Researcher: How does a small helical binder grip a site made largely of loop, where aromatic rings and prolines lie among acidic side chains and exposed backbone? The target is DNA polymerase III subunit chi from Gammaproteobacteria.

Target sequence: MKQLMTNIIFYRIKGDYDSLLLFTCQLTAKAYKKNFSVLINTPDEDTSNKIDEKLWGFEPTAFIPHHIESAPSSSIAINHDHKPGIHDHLLINLSDVSTPKWFSRFKEVIEIVHDGKEVIDSKRKQYSFYRNRGYPIAYYDLTETN

Starting binder, a 68-residue miniprotein: NERARRKLRQMAGYKAKERRLLKRLQRHVAEHGGSMQTPEARSLRRQMDAAVAEFDVVKAQYEEILRQ

Predicted starting complex, target first:
Amino acid sequence: MKQLMTNIIFYRIKGDYDSLLLFTCQLTAKAYKKNFSVLINTPDEDTSNKIDEKLWGFEPTAFIPHHIESAPSSSIAINHDHKPGIHDHLLINLSDVSTPKWFSRFKEVIEIVHDGKEVIDSKRKQYSFYRNRGYPIAYYDLTETN
Amino acid sequence: NERARRKLRQMAGYKAKERRLLKRLQRHVAEHGGSMQTPEARSLRRQMDAAVAEFDVVKAQYEEILRQ
Repeated sequence: MKQLMTNIIFYRIKGDYDSLLLFTCQLTAKAYKKNFSVLINTPDEDTSNKIDEKLWGFEPTAFIPHHIESAPSSSIAINHDHKPGIHDHLLINLSDVSTPKWFSRFKEVIEIVHDGKEVIDSKRKQYSFYRNRGYPIAYYDLTETN
Repeated sequence: NERARRKLRQMAGYKAKERRLLKRLQRHVAEHGGSMQTPEARSLRRQMDAAVAEFDVVKAQYEEILRQ
């Protein structure tokens, strides 16, 4: 089976870092229900720990098995060590500094833009990076549905 | 409704169990060169999968109570 070109999705959301964490959990829960393999790329261990904790507790009737680090036994992984592991469907990129070099191994990549000024500036650069390389990009502005 | 609250506590218990088993699995794998193929690693994986399955059973019971 041949892999098609990676689809890039930008979500513009209202709020701050806490809104980003919750939105990431909601996206992950949706992907889990679809049986997607998901890698959540984070900038540091602190962010990885916060996502890990929030996935366990954000919704009492949701159970989303997941690991920090690339574990072969879980469909959901959280990673801050810049390795792709074995996941290949959805990359959720929470790094504001860089795009992982291996992003194109994934069928879809999600970038999230919240109201942080530095995040907005960084994500504009990431948008240009993808556009200049010819990736298909969808942009969804969710600031009215928050 | 006390029956619904009891089911929520049961669901939380299975999540906590799976998380404890995961930590044991990660320790075991680290102590054994990264291997997931030892008898203990396989047993821990099966117990984790069982906890997820039990959670799903309790969730269905919870949803049934809410329909009443």

Modeller: It has to cover nonpolar surface while leaving polar groups with partners. Every structure and binding effect here is a computed estimate, still to be checked by experiment.

Researcher: What does valine in place of the binder's Ala51, in helix 2, do?

Modeller: It is predicted to strengthen binding. Alanine hardly reaches target Phe63, whereas valine rests against the ring, probably filling a small gap. This becomes the working design.

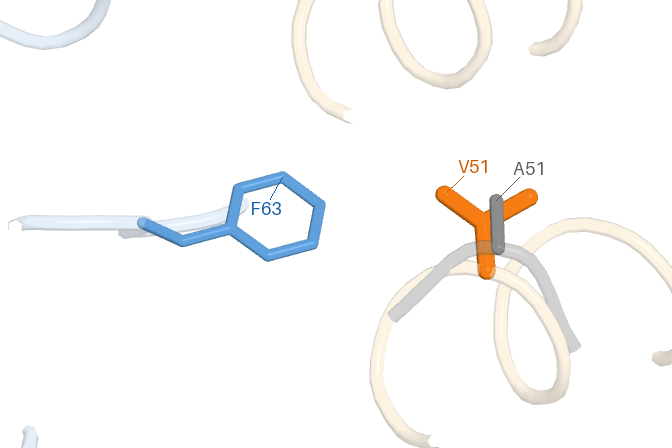
Valine in place of Ala51 beside target Phe63, with the old side chain gray, the new one orange and the target blue. Throughout, dashed lines are the polar contacts of just the one model drawn; the description keeps to bonds found in a majority of the models.

Researcher: And glutamine in place of Leu22, tryptophan in place of Gln26 and threonine in place of Met36?

Modeller: Computed binding goes down. In helix 1, position 22 trades packing against target His67 for a hydrogen bond to the His66 backbone, while the tryptophan meets His67. The threonine, in the binder's loop, contacts target Pro72. No single swap can be blamed, and none is kept.

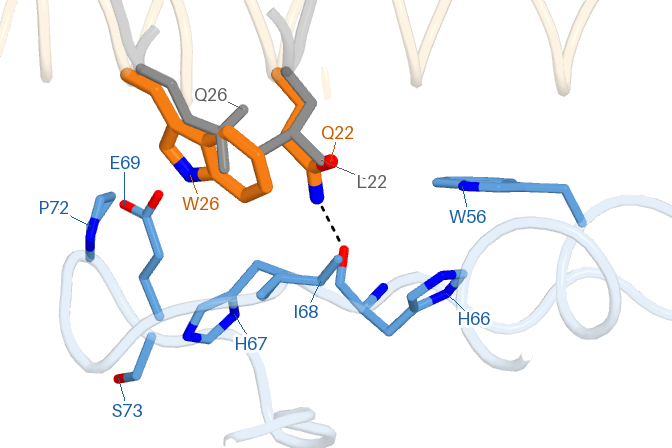
Tryptophan in place of Gln26 and glutamine in place of Leu22, near target His66, His67 and Ile68.

Researcher: What about phenylalanine in place of Glu63, in helix 2?

Modeller: Predicted affinity is lower, so the glutamate stays. It has no stable target contact, while the ring reaches target Thr61. However, binder Glu18 loses its packing against target Trp56, which may outweigh that gain.

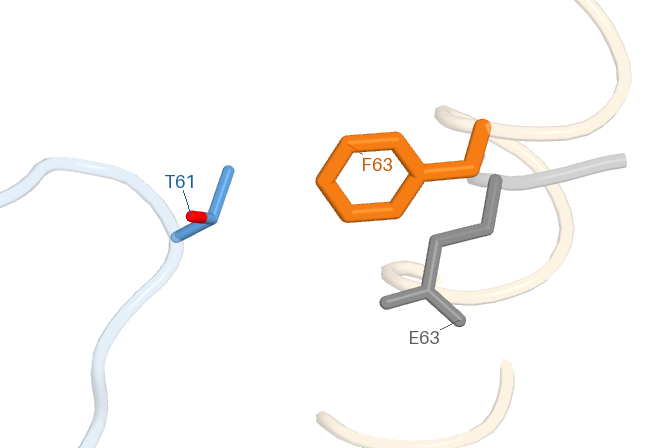
Phenylalanine in place of Glu63, with target Thr61.

Researcher: Tyrosine in place of Met36?

Modeller: That is predicted to weaken binding and is dropped. Tyrosine lies against target Pro72, which methionine only brushes, so the contacts don't explain the decline.

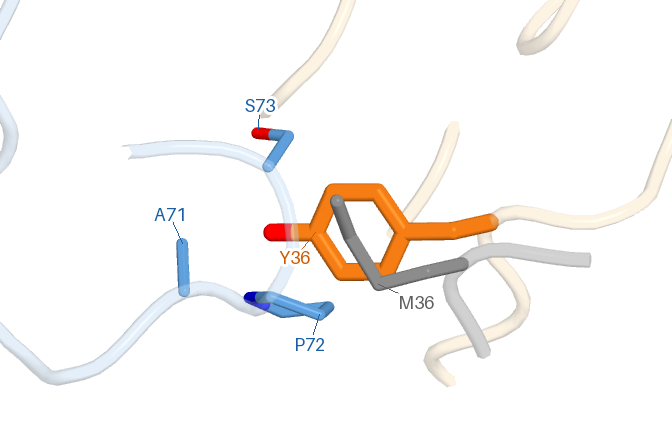
Tyrosine in place of Met36, near target Ala71, Pro72 and Ser73.

Researcher: How does glutamine in place of Lys59, in helix 2, fare?

Modeller: Computed binding goes down, and lysine stays. Both hydrogen-bond to the backbone of target Thr61, but only lysine also packs against that residue, suggesting that its long hydrocarbon stem contributes.

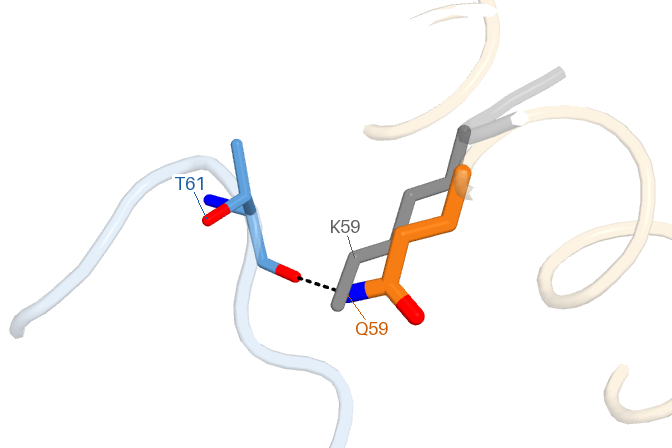
Glutamine in place of Lys59, with target Thr61.

Researcher: And histidine in place of Met11, in helix 1?

Modeller: Predicted affinity is much lower. Methionine leans on target Thr61, and a stiffer, more polar ring may fit poorly there. This design cannot be placed reliably on the target, so that remains a guess.

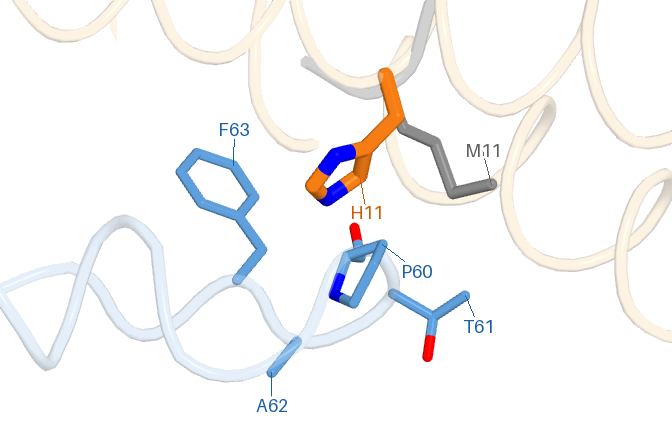
Histidine in place of Met11, laid onto the working design's pose near target Pro60, Thr61 and Phe63.

Researcher: Glycine in place of Lys15, one turn along?

Modeller: It is predicted to weaken binding greatly, and no dependable bound structure emerges. Lysine hydrogen-bonds to the target backbone at Trp56, Glu59 and Ala62 while lying against Trp56 and Phe63. Glycine removes that whole side chain and may also loosen the helix.

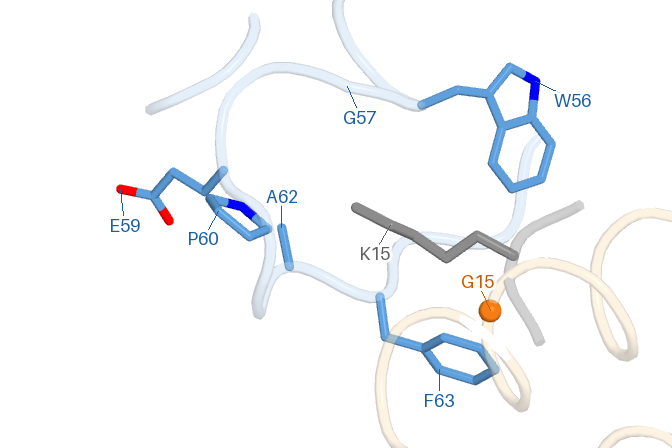
Glycine in place of Lys15, among target Trp56, Glu59, Ala62 and Phe63.

Researcher: What happens with tryptophan in place of Val52, in helix 2?

Modeller: Computed binding goes down sharply. Valine sits against target Phe63, and the double ring may be too bulky for that space, though its position is uncertain. The working design still carries only the Val51 swap.

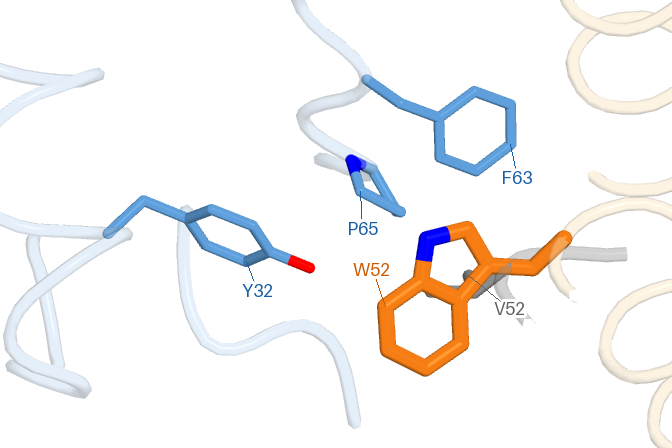
Tryptophan in place of Val52, near target Tyr32, Phe63 and Pro65.

Researcher: Take valine in place of Leu8, glutamine in place of Glu18 and leucine in place of Lys59.

Modeller: Predicted affinity is lower, so all are dropped. Position 8 remains peripheral, and position 18 still meets target Trp56 and Phe63. Leucine touches target Thr61 but cannot make lysine's hydrogen bond. Binder Gln26 gains a bond to the target's Ile68 backbone, while Val51 loses target Phe63. The losses could be responsible, but the swaps aren't separated.

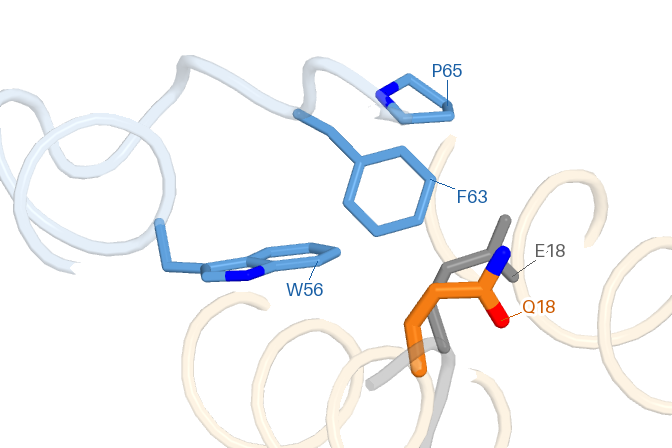
Glutamine in place of Glu18, with target Trp56, Phe63 and Pro65.

Researcher: And tyrosine in place of Glu18, in helix 1?

Modeller: Computed binding goes up. Tyrosine keeps the contacts with target Trp56 and Phe63 and adds Pro65. An aromatic ring probably suits this nonpolar patch better than a carboxylate does. It joins the working design.

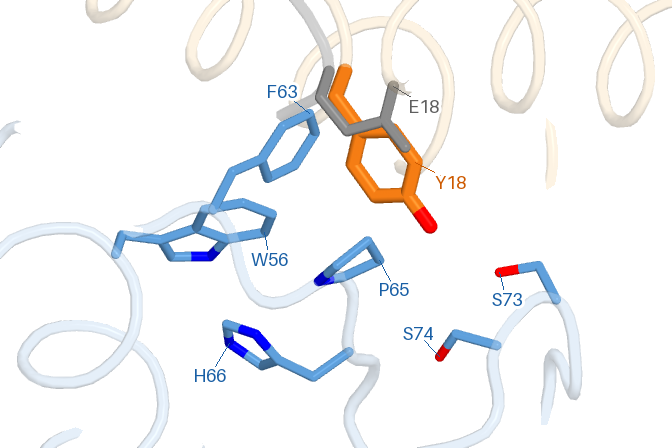
Tyrosine in place of Glu18, with target Trp56, Phe63 and Pro65.

Researcher: What of tyrosine in place of Arg19, tyrosine in place of Met36 and phenylalanine in place of Val51?

Modeller: Together they are predicted to weaken binding severely, and are discarded. In the working design, Arg19 of helix 1 forms a salt bridge with target Glu53 and lies against Trp56, Met36 now meets target Pro72, and Val51 touches target Phe63. Lost charge or added bulk could matter, but there is no trustworthy model of the new complex.

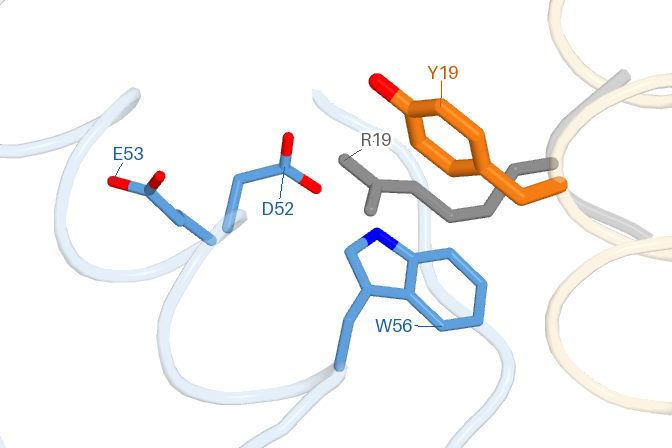
Tyrosine in place of Arg19, near target Asp52, Glu53 and Trp56.

Researcher: Leucine in place of Lys15?

Modeller: Predicted affinity is far lower, so lysine remains. Leucine retains contact with target Trp56 but loses Phe63 and the backbone hydrogen bonds. Binder Leu22 shifts from target His67 to Pro72, and Val51 parts from target Phe63. Since leucine favors helices yet fares badly, as glycine does, the charged tip is probably what both lack.

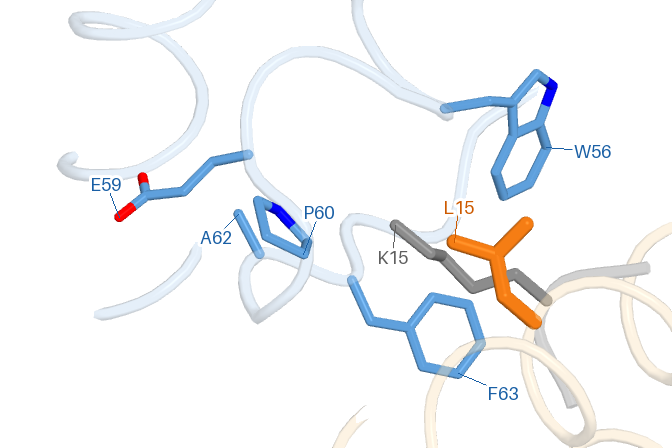
Leucine in place of Lys15, among target Trp56, Glu59, Ala62 and Phe63.

Researcher: How about glycine in place of Met36, isoleucine in place of Val52 and phenylalanine in place of Glu63?

Modeller: The combination is predicted to strengthen binding and becomes the working design. Glycine gives up target Pro72, isoleucine keeps target Phe63 and adds Pro65, and the new phenylalanine meets target Thr61. Binder Arg19 also gains a salt bridge to target Asp52. Isoleucine's extra reach is a plausible contributor, but credit can't be assigned. The phenylalanine swap alone lowers predicted affinity in an earlier background.

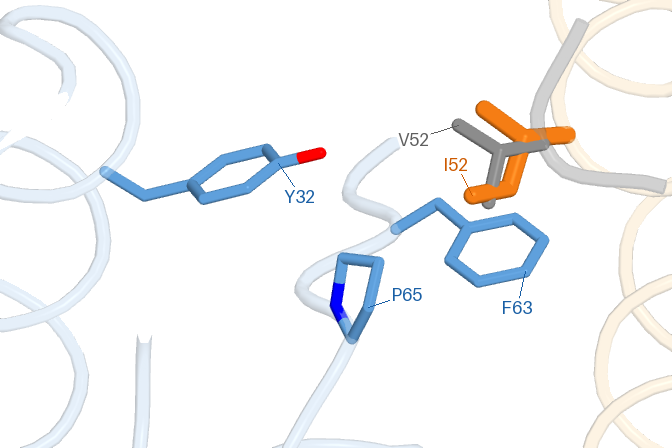
Isoleucine in place of Val52, near target Tyr32, Phe63 and Pro65.

Researcher: And methionine in place of Phe55, in helix 2?

Modeller: Computed binding goes down. The ring spans target Thr61 and Phe63, while methionine reaches only the latter. Three other binder residues lose interactions: Arg19 with target Asp52, Val51 with target Phe63, and Lys59 its hydrogen bond to target Thr61. Phenylalanine may brace the wider interface, and it stays.

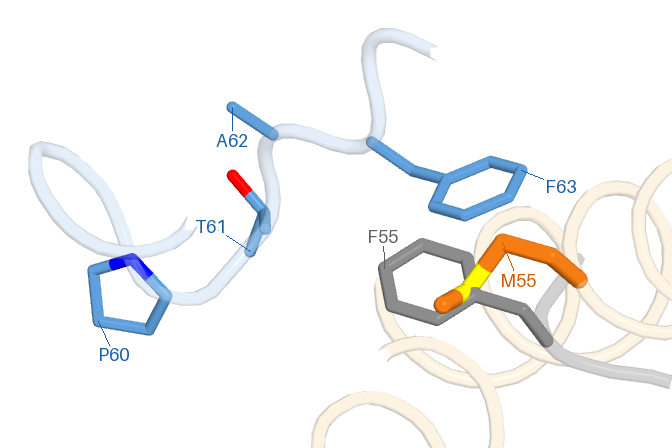
Methionine in place of Phe55, beside target Thr61, Ala62 and Phe63.

Researcher: Methionine in place of Arg45, in the same helix?

Modeller: Predicted affinity is higher, and the swap is kept. In the working design arginine only grazes target Pro72 and Ser73, whereas methionine settles against both. Binder Gln26 gains a hydrogen bond to the target's Ser70 backbone, and binder Met48 reaches target Ser73. An uncharged chain may let this loop sit closer.

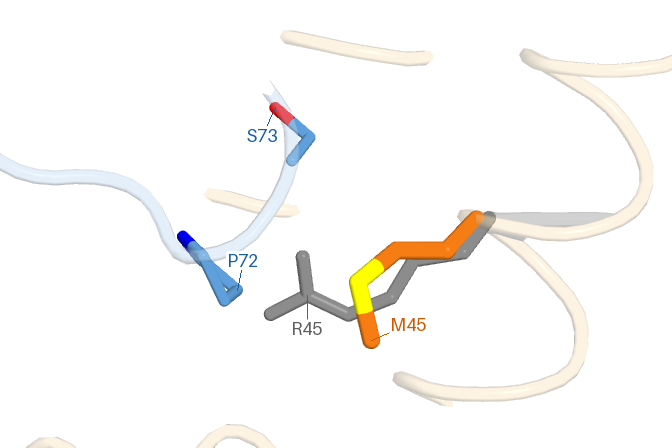
Methionine in place of Arg45, with target Pro72 and Ser73.

Researcher: What about phenylalanine in place of Tyr18, arginine in place of Gln26 and arginine in place of Met48?

Modeller: Computed binding goes down steeply. Phenylalanine keeps tyrosine's packing partners, but neither arginine holds a target contact. Gone are Gln26's links to target Ile68, Ser70 and Ala71, and Met48's to target Ser73. Binder Arg19, Leu22 and Leu25 lose target Asp52, His67 and Pro72 respectively, although Lys15 gains a bond to the target's Pro60 backbone. The arginines seem the likelier cause, but neither is tested alone.

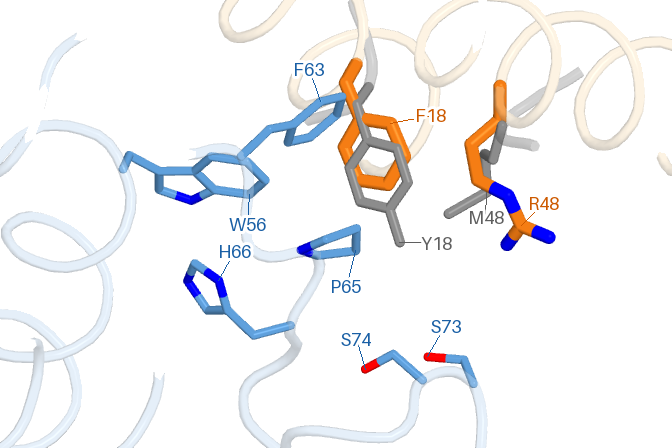
Phenylalanine in place of Tyr18 and arginine in place of Met48, near target Trp56, Phe63, Pro65 and Ser73.

Researcher: Which design is best overall?

Modeller: The one carrying Tyr18, Gly36, Met45, Val51, Ile52 and Phe63, whose predicted affinity is much higher than the starting binder's and whose interface is modelled with confidence.

Its sequence: NERARRKLRQMAGYKAKYRRLLKRLQRHVAEHGGSGQTPEARSLMRQMDAVIAEFDVVKAQYFEILRQ

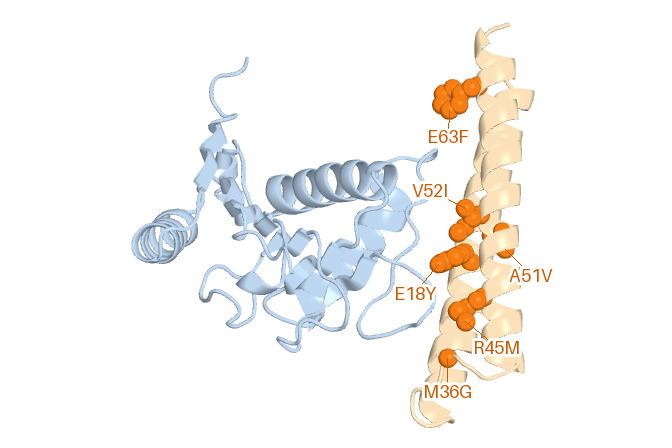
The whole final complex, with the target pale blue, the binder pale orange and side chains that differ from the start as orange spheres.

Researcher: So what does this target want from a binder?

Modeller: The predictions favor nonpolar cover over target Trp56, Phe63 and Pro65, supplied by aromatic rings at binder positions 18 and 55 and modest branched side chains at 51 and 52. They favor lysines at 15 and 59, which combine packing with hydrogen bonds to the target backbone. In the best model, binder Arg19 pairs with target Asp52 and Glu53, Met11 rests on target Thr61, and Gln26, Met45 and Met48 offer uncharged contacts along the target loop from Ile68 to Ser73.

They disfavor removing either lysine, histidine at 11, tyrosine at 36, tryptophan at 52 and methionine at 55. Less certainly, they argue against arginines facing that loop. An added contact is not enough on its own, so judge each swap by what the rest of the interface keeps.